Researcher: The starting design is a helical minibinder: NSSDEDEDDEVEDAKDEIMRLLAAAVASGSKAALRRVSRIAKRAFRRLERKFGRERVRDTKRRFRRLYKENVQ

Its target is Staphylococcus immunodominant antigen B: MNRTTKVILSSMLAAGTVFGVGLSTDTPPVNQAHAATAPYYSFTGYAGNHASFVLNQLFINSLKYDTFRMNGIKIPYTTGKNHVNKYKGTVKKYDQSFSGVNTKKTRAGSVEFKVTSHLSVKQLKEAYGKGLRALPNKHKGTKTYAYSPGNKHYGISFTTKNNKVTKITIGTLGVTGEKF

The predicted pose of the binder on its target:
Amino acid sequence: MNRTTKVILSSMLAAGTVFGVGLSTDTPPVNQAHAATAPYYSFTGYAGNHASFVLNQLFINSLKYDTFRMNGIKIPYTTGKNHVNKYKGTVKKYDQSFSGVNTKKTRAGSVEFKVTSHLSVKQLKEAYGKGLRALPNKHKGTKTYAYSPGNKHYGISFTTKNNKVTKITIGTLGVTGEKF
Amino acid sequence: NSSDEDEDDEVEDAKDEIMRLLAAAVASGSKAALRRVSRIAKRAFRRLERKFGRERVRDTKRRFRRLYKENVQ
């Protein structure tokens, strides 16, 4: 039985105090090298020249399980535009622009960054499979692809030119100039 | 208003922890772990609903149930 299962079983003994015990623990499992870790993903640093992380299954699952963080800011799952309009803050960290940021800067509705490293549509199709959808695009010469683990208003979108990704948006989709 | 945001932070941290427990149970491959997390989550959601209202947890509850169902079959 792996360590993750033992940790979960231990924490279940505190079931009557879940808010007190579980709520104060914000650290993901440390030993990710064991490959049995939960689908948690935390990205730090510059993303535009390191954009291949979006091909990692742990990242993709983090969108599915609502566990993705970027540079310390959580990008929570949402079901509609109204959730993104609750907070109006903006933050720039490294090469990323966060929108819909709360006052404490702990959560954002979406994050966006330009991609300068090579990341191809072929790689996206291999990683996301049938779940990757092509979206209508009003701008000639570009195509936008998106993946949503649940409702269409949350996930990741890829702006592409000539089958290469040029921009990525994660979180609430359809709030910028691209229609979904 | 910082106290309103403190409540938002409290409910969002709780939802985050509940989803982390589910994710860990799924990664374990243990259906017993899934059932235990489901029981913990039901109590936690009920407590959050009483304190903050049903709307604050509705989307998370729906997502939890869908993911749970996908992994219990």

How does the binder sit?

Modeller: All structures and binding outcomes here are computed predictions, not measurements. On binder helix 1, E5, D8 and D9 meet target Y87, T103 and the basic K86, K104 and R107, while L22 and V26 rest against target Y65. Helix 2 touches target M12 and A15, and helix 3 lies along target K64, Y65 and Y77.

Researcher: How do A24->L and A25->P affect how favourable binding is?

Modeller: Predicted favourability goes down. Neither position holds a steady contact before or after, but binder R20 leaves target Y40. Proline may distort helix 1.

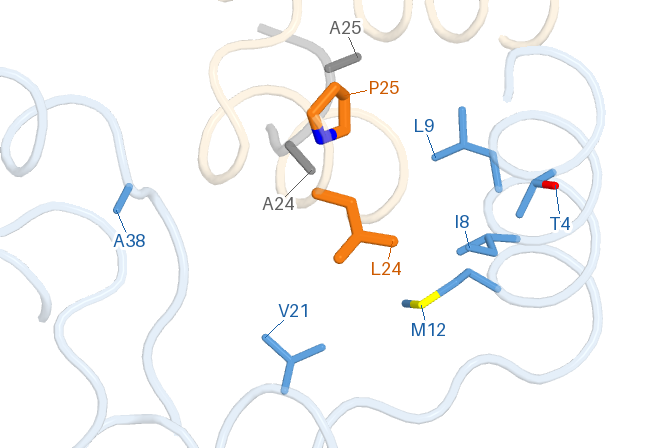
A24->L and A25->P near target M12 and V21, with old side chains gray, new ones orange and target residues blue. Here and below, any dashes link polar atoms that lie close in one sampled model; the discussion ignores those that don't recur across predictions.

Researcher: Do R56->N and R63->L make a better or a worse binder?

Modeller: A better one, as modelled, and both are carried forward. N56 removes a positive charge near target K86. Binder L63 keeps arginine's contact with target Y77 but loses its hydrogen bond to the target backbone, and the pose shifts. Reduced repulsion or nonpolar packing could explain the gain.

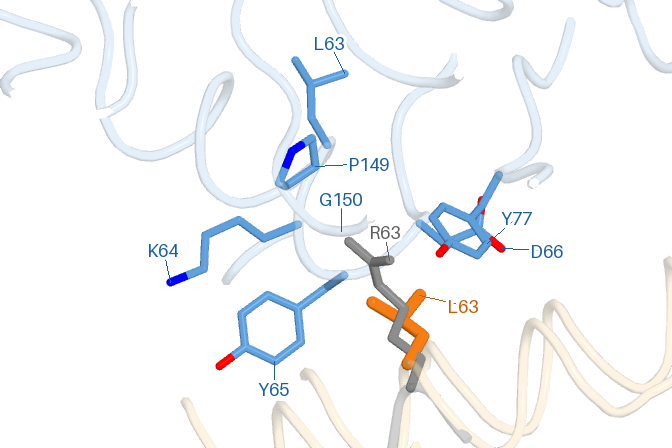
R63->L near target L63, K64 and Y77.

Researcher: Would L21->M and L67->Y help or hurt the interaction?

Modeller: They are predicted to hurt greatly. Position 21 loses target M12. Y67 keeps target Y65 but trades K64 for P39 and the T37 backbone. The larger ring may force the accompanying shift, in which binder L22 leaves target Y65.

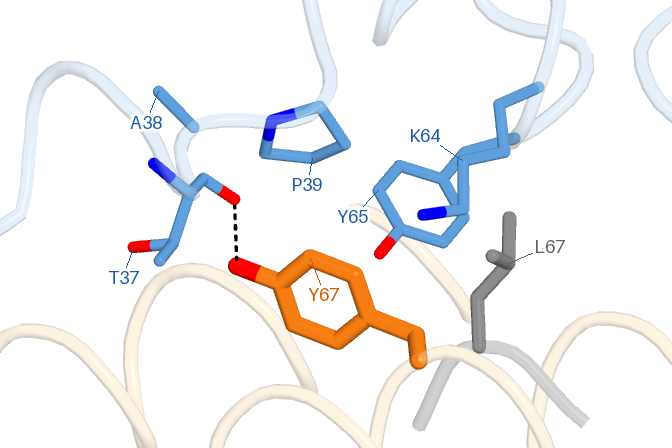
L67->Y among target T37, P39, K64 and Y65.

Researcher: True or false: R20->V and N56->W would cost some binding.

Modeller: True, in the prediction. V20 removes a like charge near target R69 but gives up target Y40. W56 meets target H83 in a shifted pose, apparently too little compensation.

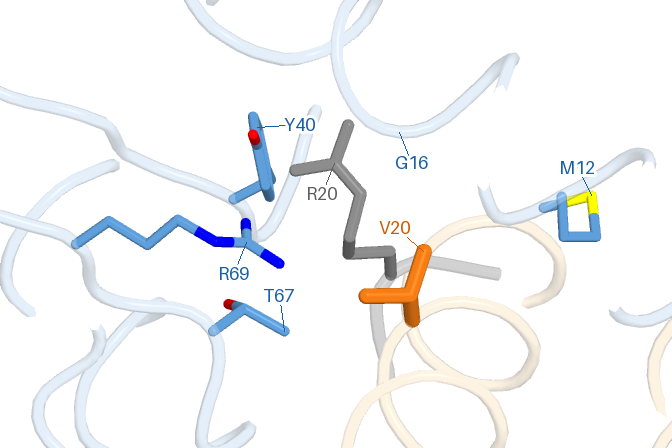
R20->V near target Y40, T67 and R69.

Researcher: What do K15->I and D16->E do to the favourability of binding?

Modeller: It is expected to fall. I15 only grazes target D66, while E16 keeps the salt bridge to target K74 and adds one to R69. However, the binder moves, and its D9, D59 and L67 each lose a contact, which may outweigh that addition.

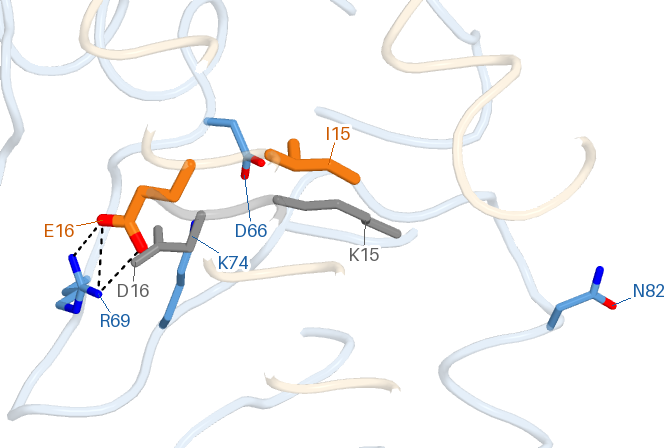
K15->I and D16->E near target D66, R69 and K74.

Researcher: Is the binder better or worse with E12->T and A23->G?

Modeller: Far worse, by prediction. T12 keeps target R107 and adds K74, but G23 loses alanine's packing against target P39 and Y65, and binder N71 loses its hydrogen bond to that tyrosine. Glycine may also loosen the helix.

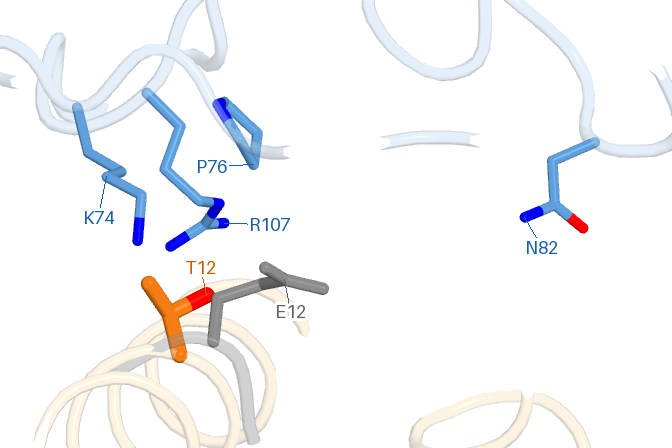
E12->T near target K74 and R107.

Researcher: Do E12->Q and T60->K help or hurt?

Modeller: They help predicted binding, and this variant becomes the best design so far. Q12 still rests against target R107. Position 60, previously without a steady partner, now forms a salt bridge with target D66 and lies against Y77. Lysine's long, charged side chain plausibly suits both, though the shifted pose also pairs binder D13 with target R107.

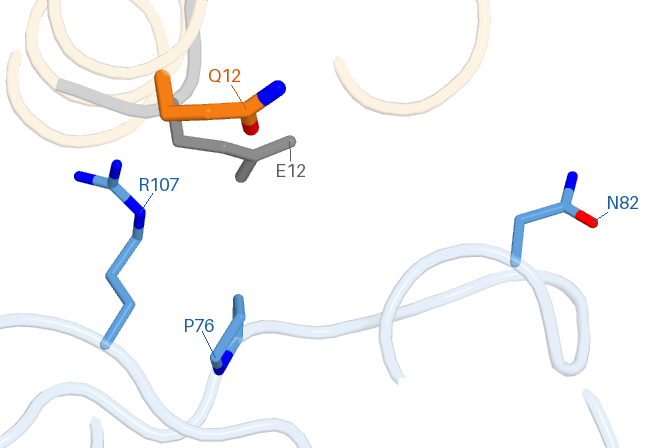
E12->Q near target P76, N82 and R107.

Researcher: True or false: I40->S and K60->N would weaken binding.

Modeller: True, and the computed loss is large. N60 has only a hydrogen bond to target D66, losing the salt bridge and target Y77. Position 40 moves from target A15 to M12, which binder E17 and I18 leave. Serine probably suits that nonpolar surface poorly.

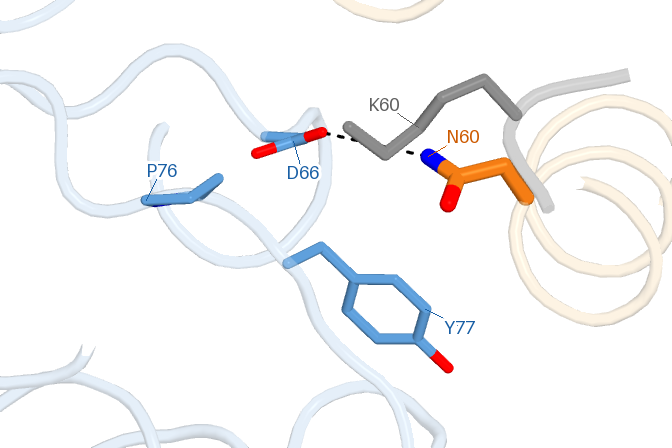
K60->N beside target D66 and Y77.

Researcher: How does binding respond to S28->I and L48->F?

Modeller: Its predicted strength is about the same, so neither is kept. I28 gains target F19, and F48 touches target I8 as leucine did. Losses elsewhere, including binder D9's salt bridge to target K104, may offset the gains.

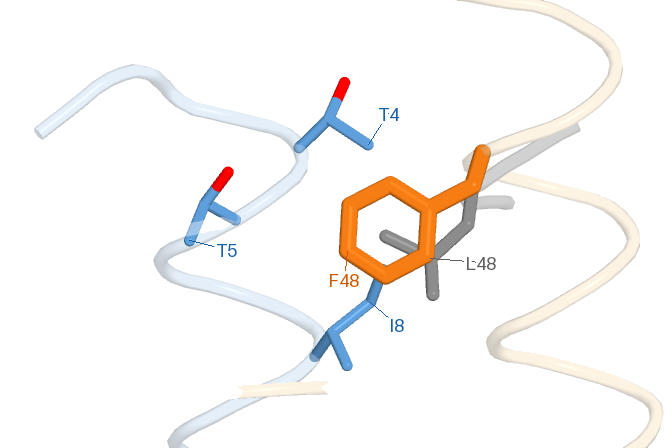
L48->F near target T5 and I8.

Researcher: Would D8->L and L63->R give a better or a worse binder?

Modeller: A much worse one in the model. L8 still touches target K86 and Y87 but cannot make aspartate's salt bridge or hydrogen bond. R63 keeps target Y77 and bonds to the target backbone, yet binder D6 and D9 both lose target K104. The weakened charge pairing is a likely contributor.

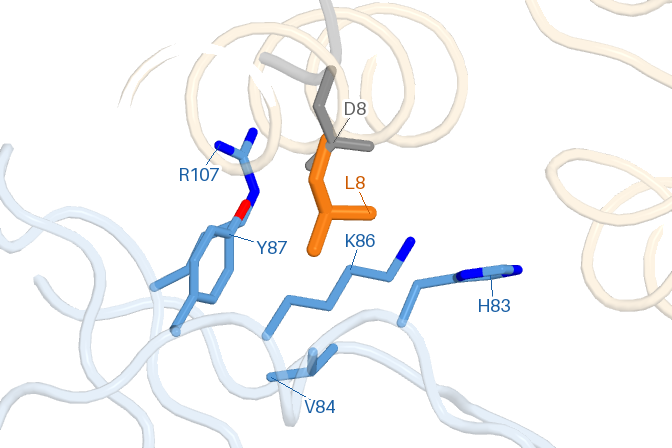
D8->L beside target H83, K86 and Y87.

Researcher: Would the interaction be helped or hurt by L48->P and E70->T?

Modeller: Badly hurt, the prediction says. P48 loses target I8, and T70 loses the salt bridge to target K64. Proline may also disrupt helix 2.

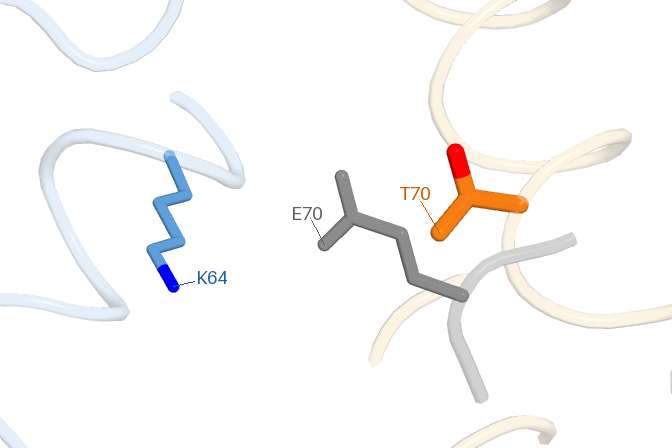
E70->T near target K64.

Researcher: True or false: E10->R and L67->I would sacrifice binding.

Modeller: True; predicted binding drops sharply. R10 touches target M1 and T5 but loses the hydrogen bond to T5. I67 keeps target Y65 but loses K64, and binder L22 leaves that tyrosine, as in the variant containing L67->Y. Leucine's shape may matter here.

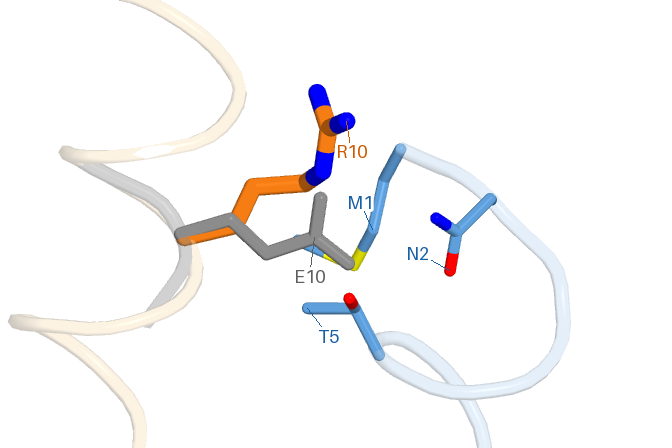
E10->R near target M1 and T5.

Researcher: How favourable is binding after D16->T and A23->H?

Modeller: Much less so, as computed. T16 replaces the salt bridge to target K74 with hydrogen bonds to target D66 and K74. H23 trades target P39 for A38 and Y65, and its bulk may drive the change in pose.

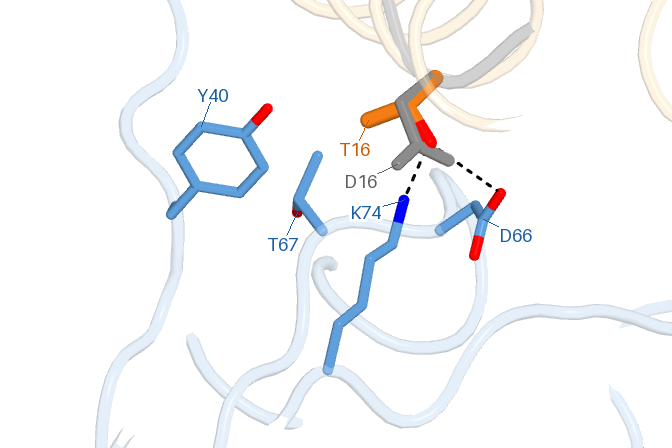
D16->T near target Y40, D66 and K74, with the old binder overlaid on the new pose.

Researcher: Do A24->E and A33->G leave the binder better or worse?

Modeller: Neither; predicted binding stays comparable, and they are not kept. Position 24 only brushes the target either way. G33 loses most of alanine's contact with target F19, which appears dispensable.

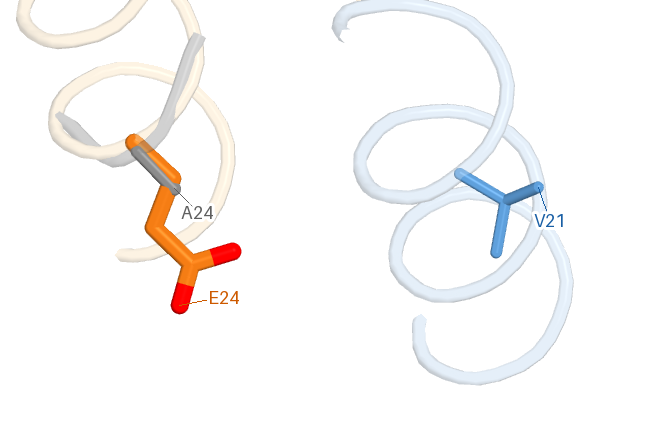
A24->E near target V21.

Researcher: Would D9->E and L48->I help or hurt?

Modeller: Hurt, according to the model. E9 keeps target N102 and R107 and adds T106, but loses the salt bridge to target K104. I48 loses target I8. Both mutations preserve chemistry, which suggests that length or branching matters.

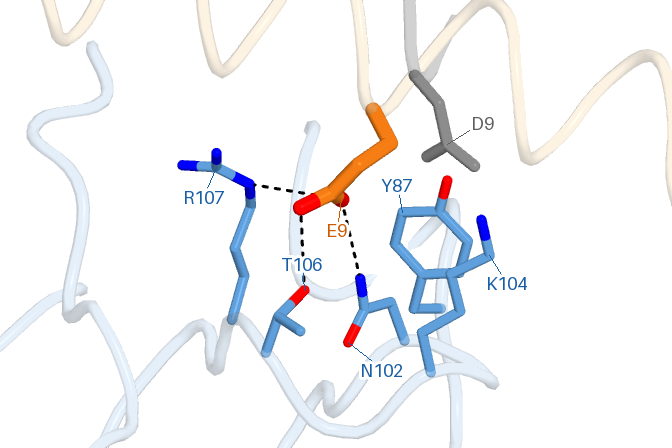
D9->E among target N102, K104, T106 and R107.

Researcher: True or false: E5->K and L22->I would reduce binding.

Modeller: True, by a wide predicted margin. K5 loses target Y87 and the hydrogen bonds to target T103, while I22 loses target Y65. A positive charge probably fits poorly near target K104, which binder D6 and D9 also release.

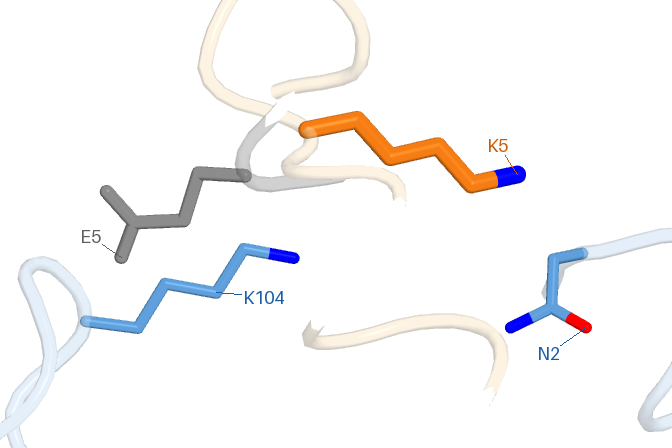
E5->K with target N2 and K104, the old binder overlaid on the new pose.

Researcher: How do D6->E and K60->P change the favourability of binding?

Modeller: It goes down in the prediction. E6 loses the salt bridge to target K104, and P60 loses target D66 and Y77. Proline offers neither lysine's reach nor its charge, and may bend helix 3.

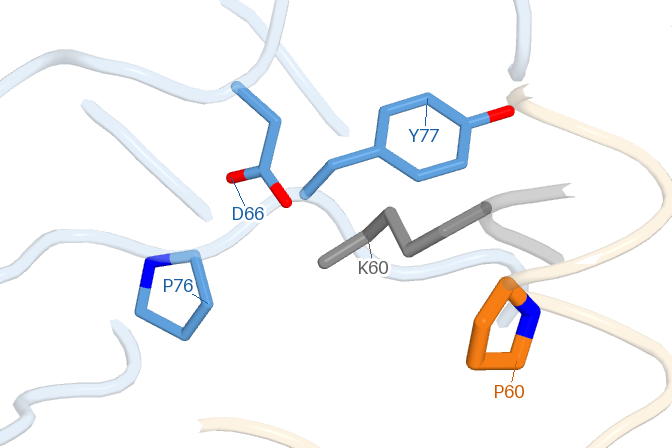
K60->P near target D66 and Y77.

Researcher: Is a variant with A23->Y and L63->Y a better or a worse binder?

Modeller: Far worse, as predicted. Y23 keeps target P39 and adds L13, N61 and Y65; binder Y63 keeps target Y77 and bonds to the K64 backbone. But binder E17, I18 and L21 all leave target M12, suggesting that the added bulk displaces helix 1.

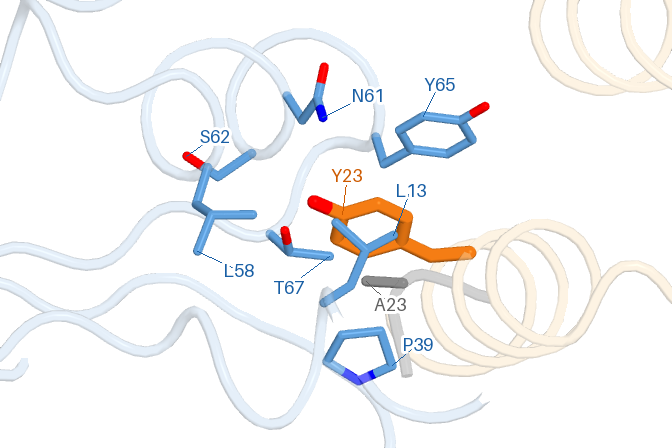
A23->Y among target L13, P39, N61 and Y65.

Researcher: Which design is best overall?

Modeller: The one carrying E12->Q, R56->N, T60->K and R63->L. It is predicted to bind far better than the start, with a confidently modelled interface: NSSDEDEDDEVQDAKDEIMRLLAAAVASGSKAALRRVSRIAKRAFRRLERKFGRENVRDKKRLFRRLYKENVQ

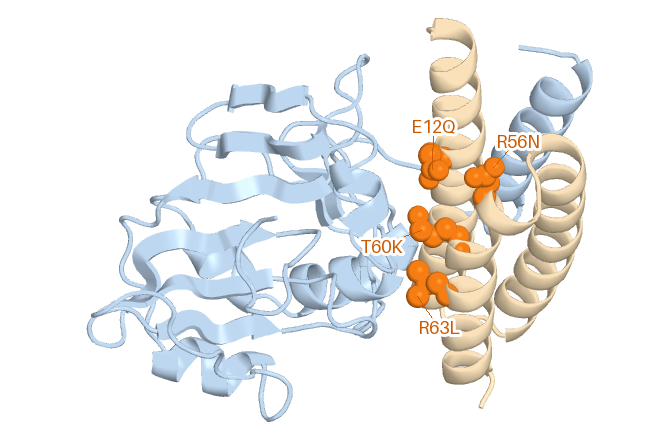
The final complex, with the target pale blue, the binder pale orange and side chains that differ from the start as orange spheres.

Researcher: What does this target want from a binder?

Modeller: The mutations came in pairs, so individual roles are inferred. The predictions favour acidic binder residues E5, D6, D8, D9 and D13 facing the region around target K86, K104 and R107. They also favour salt bridges from binder D16, K60 and E70 to target K74, D66 and K64, respectively.

For nonpolar packing, they favour binder L21 on target M12, binder L22 and L67 on target Y65, and binder L63 on target Y77. Alanine suits binder position 23, isoleucine suits 40, and leucine or phenylalanine suits 48.

They disfavour helical prolines, glycine or large rings at 23, isoleucine replacing interface leucines, and positive charges facing the target's basic residues. Extra local contacts often fail to pay when the binder shifts and loses others.